User: The target is FlaF, a flagellar biosynthesis regulator from Pseudomonadota. Where does this 78-residue minibinder sit on it?

Target: MYRSIYNQMAEDTGAAIRENERLAFERCITLLKRAEAHGRGSRESVEALVFVNRLWTILLEDLSHPENGLPESLRAGLISVGIWILRQTERIRQGEADGFSSLIEVSQTISNGLRQV

Starting binder: SKEEFVEETVEQLRKLIEAFKESGDVSMEAIIAFMVLQLMSFGANKEEFEEAFEELAEYDDPDEALEKFKEILREVLQ

Computed backbone of the complex, before any changes:
């Protein structure tokens, strides 16, 4: 039985994201900007959407922990943002949204806030 | 300057609000969460951001909430 290369890559990426969330947001933004430059359907767009999806899947898992140390209102809001981001990546994949600009703007806003903390 | 920083922060949130409107899946809760996230990043304590959350939640219009956020941000940055 083969373990897919995709599953192994996802596990490795997940560990890196949990290790340094600040750097993960920086990479996310870099990948999204490259995806925007090459367009929907490019290899760069696939890479960025996979990374964004994995980032927010991990963050949503962490935010759902009852022992999460973030204040209640921020935790609830980040969960709402994460759900929107996952839906937006699906809209882009399906051709229902035109590009990556909204993901870049949202990701930049979050990264700016986290960097100043 | 402080005012330039406030205006830059507000402009980034305005772009976020437009992104939510473009998706057709706009939630005032998500918009308020971004606003509270920024206040926390600038040093608002628990009482301050909970009060800000309650004040901002009274708005149904994101633009009006954004103007209120600008006032709150100035207070936090004192």
């Amino acid at each position: 039985m083969y373990r897919s290369i995709y599953n192994q890559m996802a596990e490795d990426t997940g560990a890196a994201i949990r290790e340094n969330e600040r750097l993960a947001f920086e990479r996310c933004i870099t990948l999204l900007k490259r995806a925007e430059a090459h367009g929907r359907g490019s290899r760069e767009s696939v890479e960025a959407l996979v990374f964004v999806n994995r980032l927010w899947t991990i963050l949503l898992e962490d935010l759902s922990h009852p022992e999460n140390g973030l204040p209640e209102s921020l935790r609830a809001g980040l969960i709402s943002v994460g759900i929107w981001i996952l839906r937006q990546t699906e809209r882009i994949r399906q051709g229902e949204a035109d590009g990556f600009s909204s993901l870049i703007e949202v990701s930049q806003t979050i990264s700016n806030g986290l960097r100043q903390v | 300057s402080k005012e330039e920083f406030v205006e830059e922060t507000v402009e980034q949130l305005r772009k976020l609000i437009e992104a939510f409107k473009e998706s057709g899946d706009v939630s005032m809760e998500a918009i308020i969460a971004f606003m509270v996230l920024q206040l926390m990043s600038f040093g608002a304590n628990k009482e301050e951001f909970e009060e800000a959350f309650e004040e901002l939640a009274e708005y149904d219009d994101p633009d009006e909430a954004l103007e209120k956020f600008k006032e709150i941000l100035r207070e936090v940055l004192q």

Advisor: The site is mostly helical, with the target's hydrophobic L74, L78, V81, W84, V106 and I110 bordered by charged residues such as R87, R91 and E105. The binder meets it with three helices and a loop. All structures and outcomes here come from computation and have not been verified by measurement. Each mutant is compared with the current lead, initially the starting binder.

User: What does Q12S+K15R do in the binder's first helix?

Advisor: The predicted effect is neutral, so the current lead stays. Q12 grazes the target's T109, whereas S12 grazes its E105. Position 15 only brushes E105 with either positive side chain, and the binder's L16 loses contact with target V106.

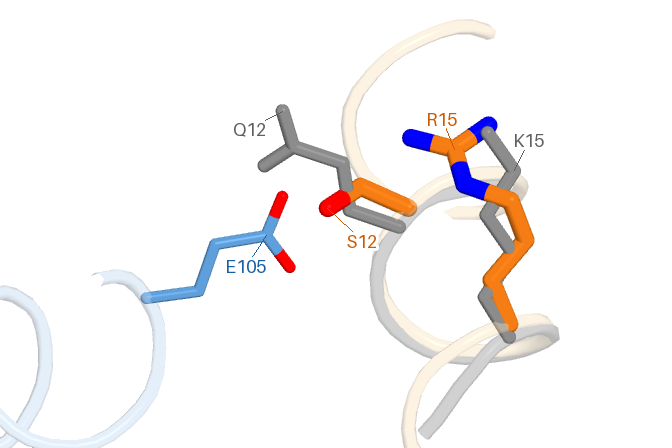
Q12S+K15R near target E105, with the old binder laid onto the new pose, old side chains gray, new ones orange and target residues blue. Dashes in these pictures mark polar contacts in a single prediction; some don't hold up in repeat predictions, and the text doesn't count them.

User: And Q38Y, in the second helix?

Advisor: It is computed to be neutral and is not kept. Glutamine skims the target's T109, while tyrosine rests against it and hydrogen-bonds to E105. These added contacts bring no overall advantage.

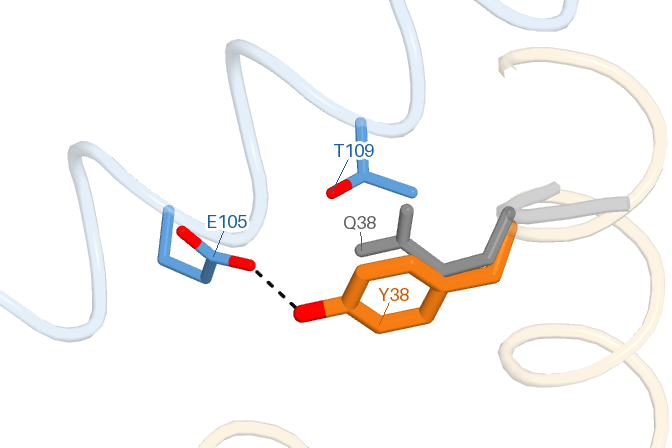
Q38Y with target E105 and T109, the old binder laid onto the new pose.

User: What about M40R+S41G, further along that helix?

Advisor: Again, the prediction is essentially unchanged. M40's hydrophobic contact with target L74 gives way to glancing arginine contacts with L70 and G113, and position 41 stays loosely engaged. The binder's Q12 gains contacts, but its S23 and D25 lose bonds to target W84 and R87, so gains and losses may cancel.

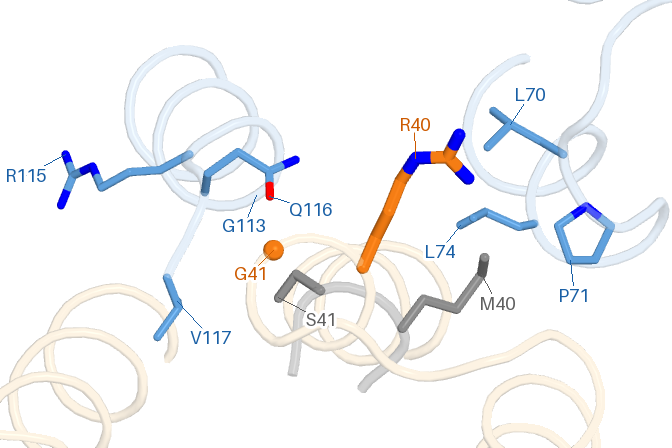
M40R+S41G with target residues including L70, L74, G113 and Q116.

User: How does L13S+S23W fare?

Advisor: The predicted effect is negative. In the current lead's first helix, L13 has no steady target contact and S23 hydrogen-bonds to target W84. The mutant cannot be placed reliably. Tryptophan might crowd W84, or serine at 13 might weaken the binder's fold, but the two cannot be separated.

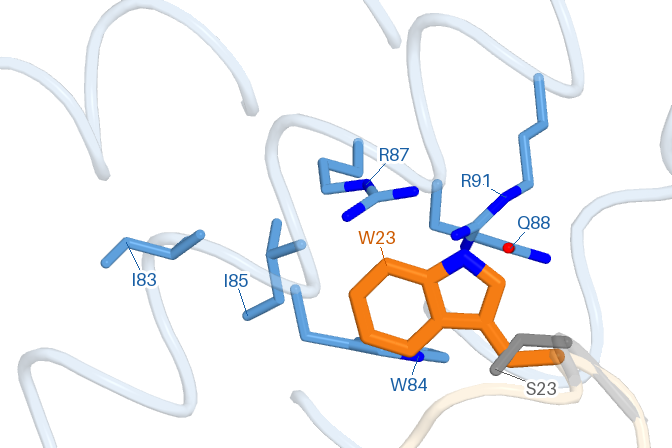
S23W laid onto the earlier pose, near target W84, R87, Q88 and R91.

User: What happens with F53R, in the third helix?

Advisor: Its computed effect is neutral, and it is not retained. Arginine lies against the target's S73 as phenylalanine does, perhaps using its long aliphatic stem in place of the ring.

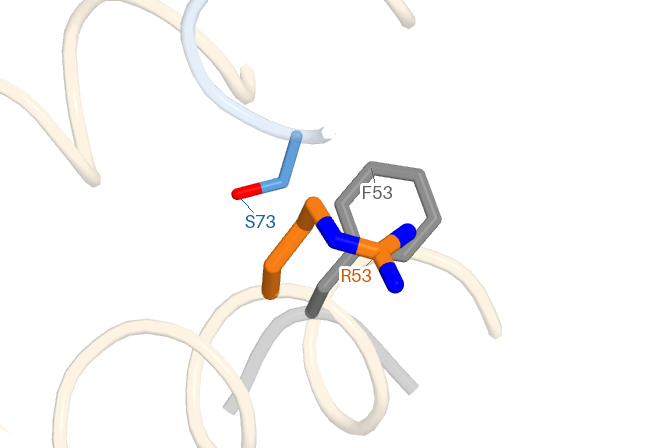
F53R beside target S73.

User: And S41V+E50R?

Advisor: This mutant is computed to be unfavorable. Beforehand, S41 lightly touches target G113 and Q116, and E50 in the third helix has no consistent partner. Afterward the pose is uncertain, so contacts cannot show whether the branched valine or the charge reversal is responsible.

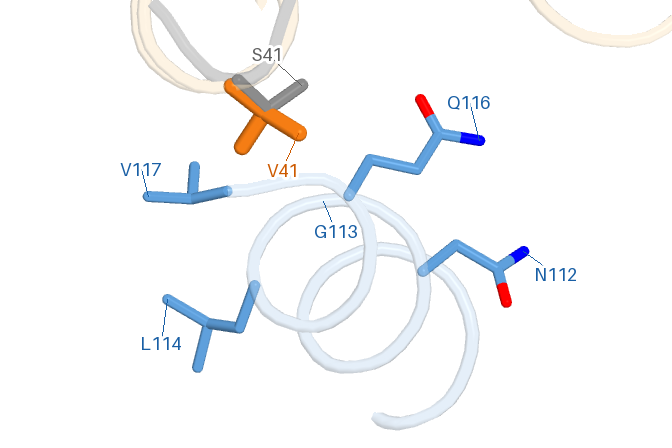
S41V laid onto the earlier pose, near target N112, G113 and Q116.

User: What does F34W do in the second helix?

Advisor: Its predicted effect is negative. F34 sits against the target's V81, V106, T109 and I110, a largely hydrophobic patch. No dependable pose emerges with tryptophan, suggesting that the larger ring does not fit there.

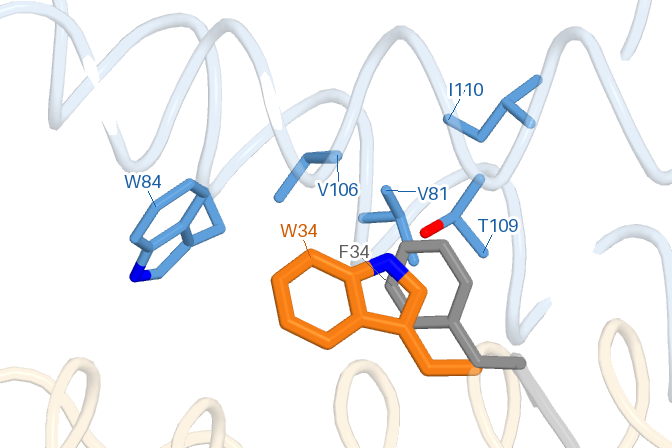
F34W with target V81, W84, V106, T109 and I110.

User: How about D25Q+A33Y?

Advisor: The pair is computed to be unfavorable. D25, in the binder's loop, forms salt bridges with target R87 and R91, while A33 in the second helix lies against target G77. The mutant's placement is unresolved. Glutamine removes the charge and tyrosine adds bulk where the helices come close, so either could hurt.

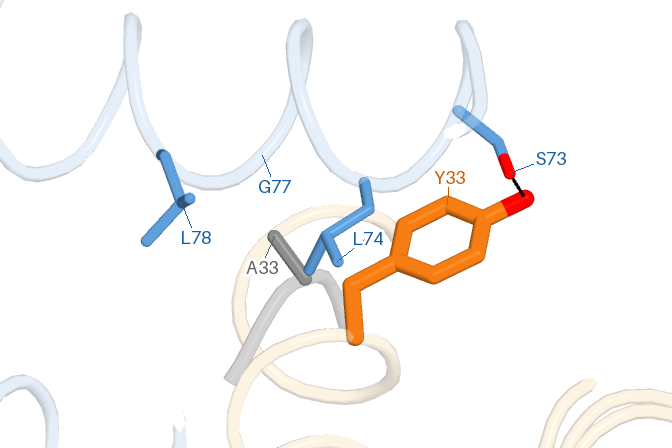
A33Y with target S73, L74, G77 and L78.

User: And D25S+A33E, at the same positions?

Advisor: Here the predicted effect is strongly negative, again without a trustworthy pose. Serine cannot replace aspartate's salt bridges, and glutamate would bring a charge into the tight space by target G77. Both are plausible costs, though neither is isolated.

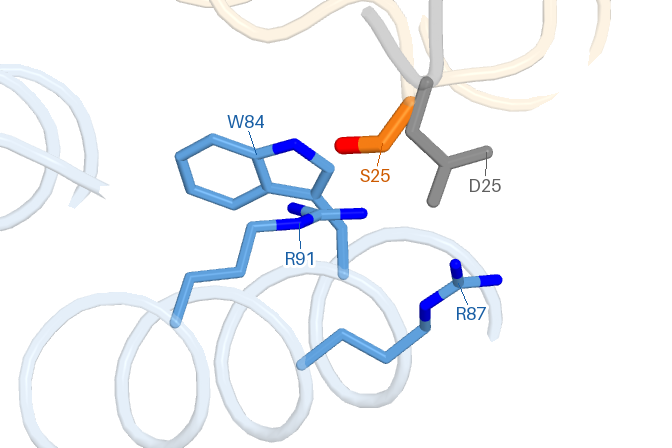
D25S laid onto the earlier pose, near target W84, R87 and R91.

User: What about F53W?

Advisor: It is computed to be strongly favorable and becomes the current lead. Tryptophan lies against target S73, like phenylalanine. Elsewhere, the binder's F5 gains contact with target R115 and V117, and its Q12 hydrogen-bonds to the backbone of E105. Binder S23, D25 and M40 lose interactions with target W84, R87 and L74, respectively. Since arginine is neutral here, the broad indole ring may shift how the binder sits, but the local contact alone does not explain the gain.

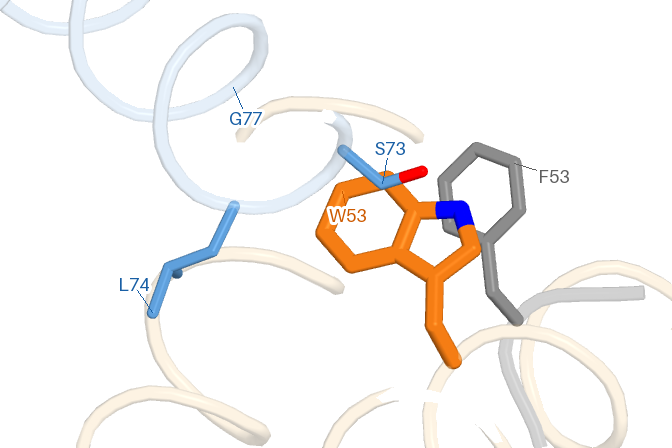
F53W with target S73, L74 and G77.

User: On that background, what does G24I do?

Advisor: The predicted effect is large and negative. G24 lies in the binder's loop without a steady target contact, and the mutant has no reliable placement. Glycine permits backbone angles that isoleucine resists, so the loop's shape may depend on it.

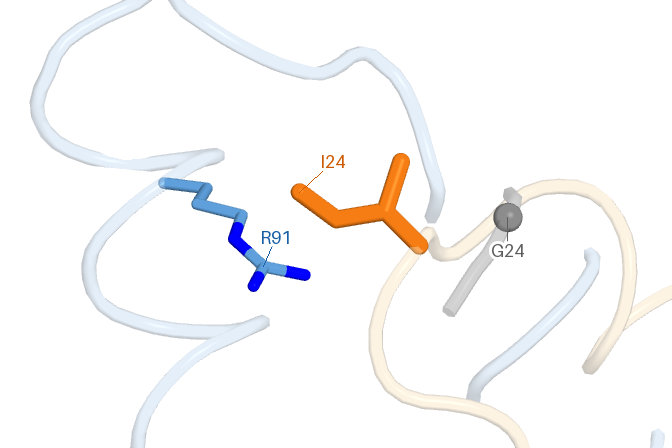
G24I laid onto the earlier pose, near target R91.

User: And L16R, in the first helix?

Advisor: That is computed to be unfavorable. Leucine contacts the target's E105, V106 and T109, whereas arginine concentrates on E105, forming a salt bridge. The second helix gains contacts, but the binder loses F5's packing and Q12's bond to the target backbone. The new charge pair apparently does not cover the losses.

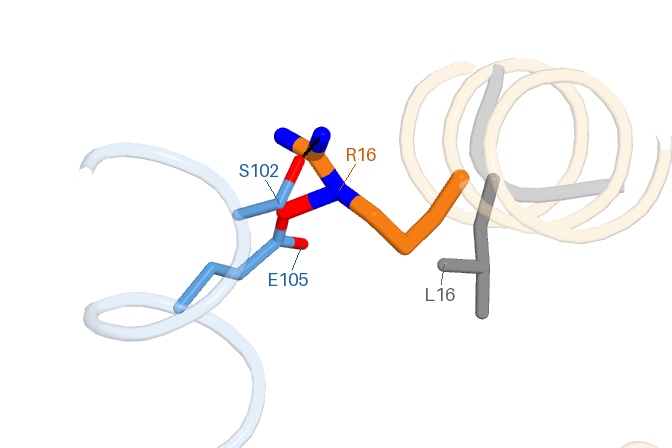
L16R with target S102 and E105, the old binder laid onto the new pose.

User: What if the mutant is L16R+S23T?

Advisor: The predicted effect is neutral, leaving the current lead in place. R16 again pairs with target E105, now also touching V106 and hydrogen-bonding to S102. Where S23 only brushes the target, T23 hydrogen-bonds to W84 and rests against W84 and R91. Threonine thus seems to offset arginine's cost, although the same F5 and Q12 interactions are lost.

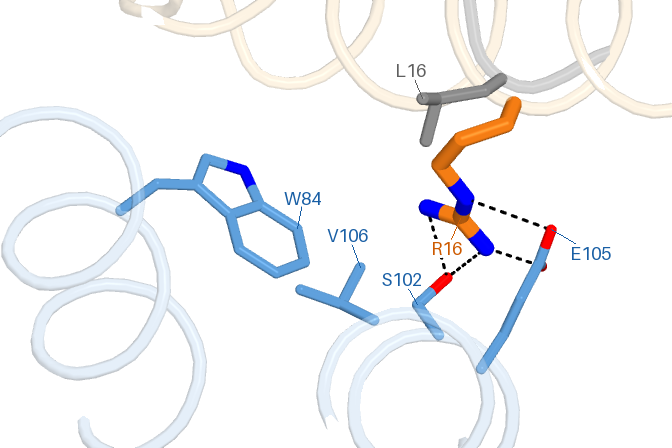
L16R with target W84, S102, E105 and V106, the old binder laid onto the new pose.

User: How does L13I fare?

Advisor: It has a negative predicted effect. Both side chains merely graze target T109. The binder's S23 and D25 gain contact with target W84, but its Q12 loses hydrogen bonds to E105 and its F5 leaves R115. Branching close to the backbone may disturb the first helix's position.

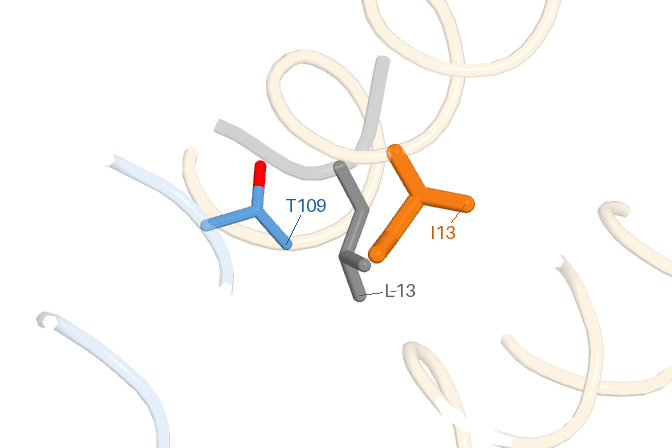
L13I beside target T109.

User: What about L16T+K46N?

Advisor: This pair is computed to be strongly favorable, and both changes join F53W in the current lead. T16 preserves leucine's contact with target V106 while adding hydrogen bonds to T109 and the backbone of E105. Its methyl and hydroxyl groups seem suited to this partly polar surface. In the third helix, K46 has no steady partner, whereas N46 hydrogen-bonds to the backbone of target G69 and lies against P71. The binder's S23 also regains its bond to target W84. Neither change can be credited alone.

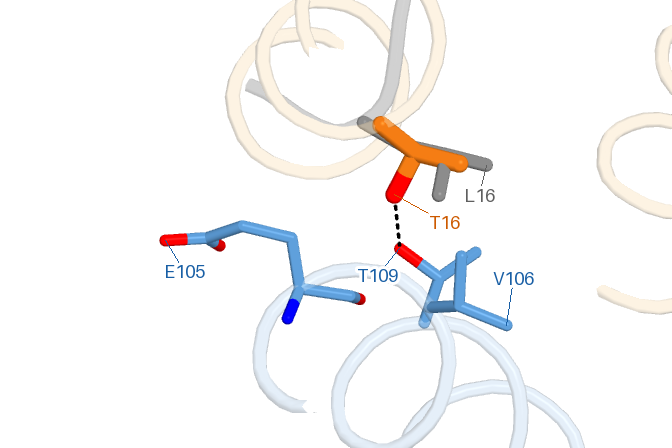
L16T with target E105, V106 and T109.

User: What does E50K do?

Advisor: The predicted effect is strongly negative. In the current lead, E50 rests against target P71, but lysine finds no lasting contact. The binder's Q12 also loses interactions with target E105, Q108 and T109, despite gains along the second helix. The charge reversal may therefore shift the whole binder.

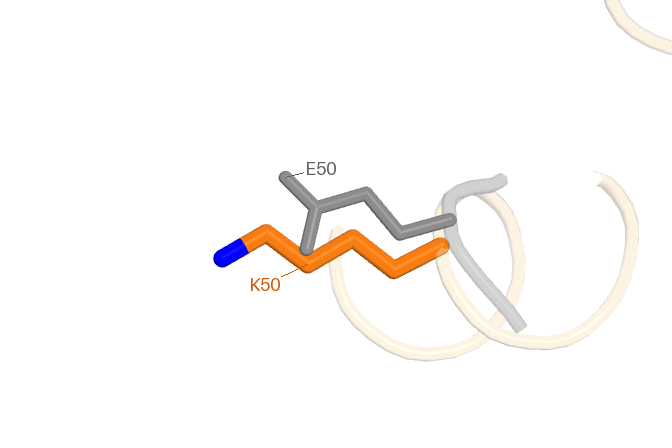
E50K, the old binder laid onto the new pose, with no target residue close enough to draw.

User: And L13V+S27T?

Advisor: It is computed to be highly unfavorable. Position 13 still skims target T109, and loop position 27 still skims S80. The binder loses hydrogen bonds from E29 to target S80 and from Q38 to the backbone of G113. Valine branches as isoleucine does, so it may share that residue's problem at 13, but S27T could also contribute.

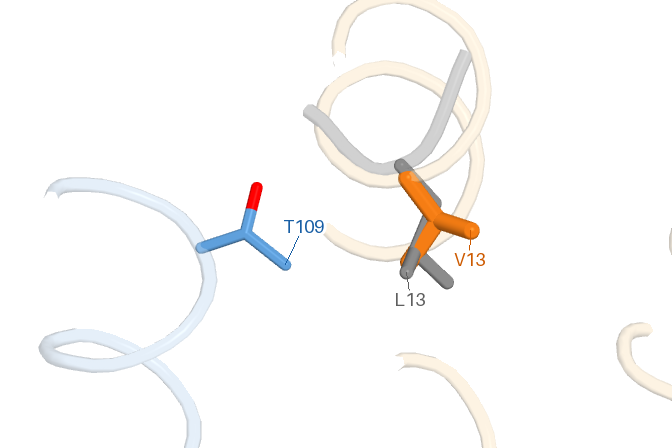
L13V beside target T109.

User: How about Q38N?

Advisor: A strongly negative effect is predicted. Asparagine keeps glutamine's hydrogen bonds to the backbone of target T109 and G113 and adds packing against G113. However, binder M40 loses contact with target R18, and binder S41 and N46 lose bonds to G113 and G69. The shorter side chain may hold its partners at the cost of pulling other contacts apart.

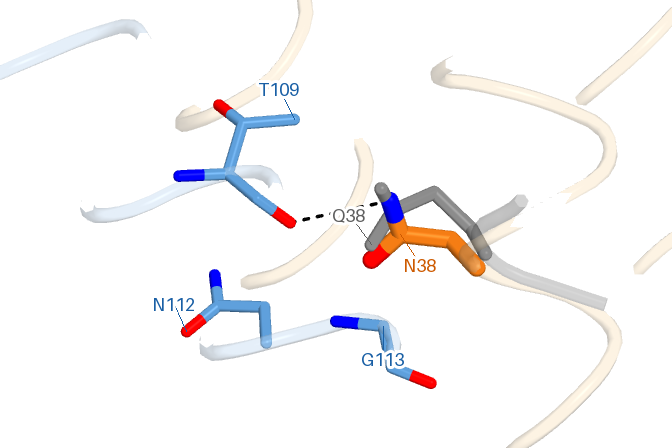
Q38N with target T109, N112 and G113.

User: What happens with F34L?

Advisor: The predicted effect is positive, and this mutant becomes the current lead. Leucine retains contact with target V81, T109 and I110 while giving up V106. The binder's A30 now meets target S80 and V81, and its F5 regains R115, although its E29 loses the bond to S80. With tryptophan unfavorable here on the starting binder, a smaller hydrophobic residue plausibly lets the helices settle closer.

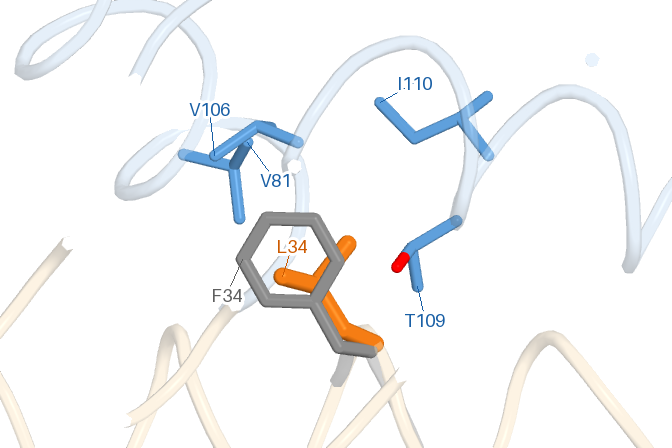
F34L with target V81, V106, T109 and I110.

User: Which design is best overall?

Advisor: It is the one carrying L16T+F34L+K46N+F53W. Together these changes are computed to be strongly favorable relative to the start, and the interface is modelled with confidence.

Final binder: SKEEFVEETVEQLRKTIEAFKESGDVSMEAIIALMVLQLMSFGANNEEFEEAWEELAEYDDPDEALEKFKEILREVLQ

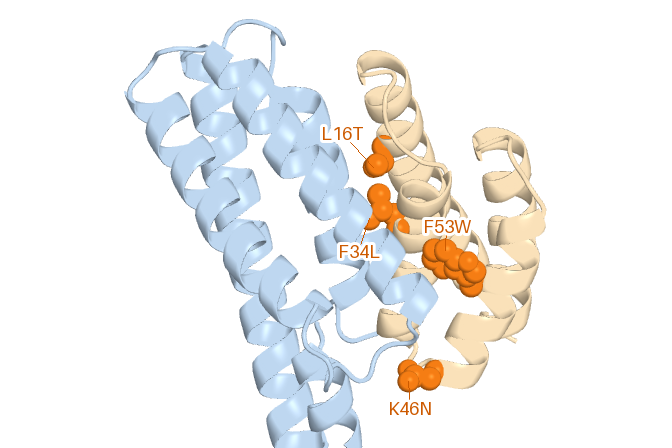
The whole final complex, with the target pale blue, the binder pale orange and side chains that differ from the start as orange spheres.

User: What does this target want from a binder?

Advisor: The predictions favor compact hydrophobic side chains on the second helix: A30, A33, L34 and L37 cover the target's surface around G77, V81 and I110. Beside them, they favor polar residues that reach the target's backbone, with binder Q12 and T16 at E105, Q38 at T109 and N46 at G69. The support for T16 and N46 comes only as a pair.

Around that center, the favored design uses aromatic rings: F20 on target W84, F5 on R115 and V117, F49 on P71 and L74, and especially tryptophan at 53, on S73 and L74. The binder's acidic D25 complements target R87 and R91.

Within the binder, the predictions argue against tryptophan at 34, isoleucine at 13 or 24, asparagine at 38, lysine at 50 and arginine alone at 16. They also disfavor removing the charge at 25 while enlarging 33. Above all, they favor side chains that fit locally while letting the rest of the interface stay engaged.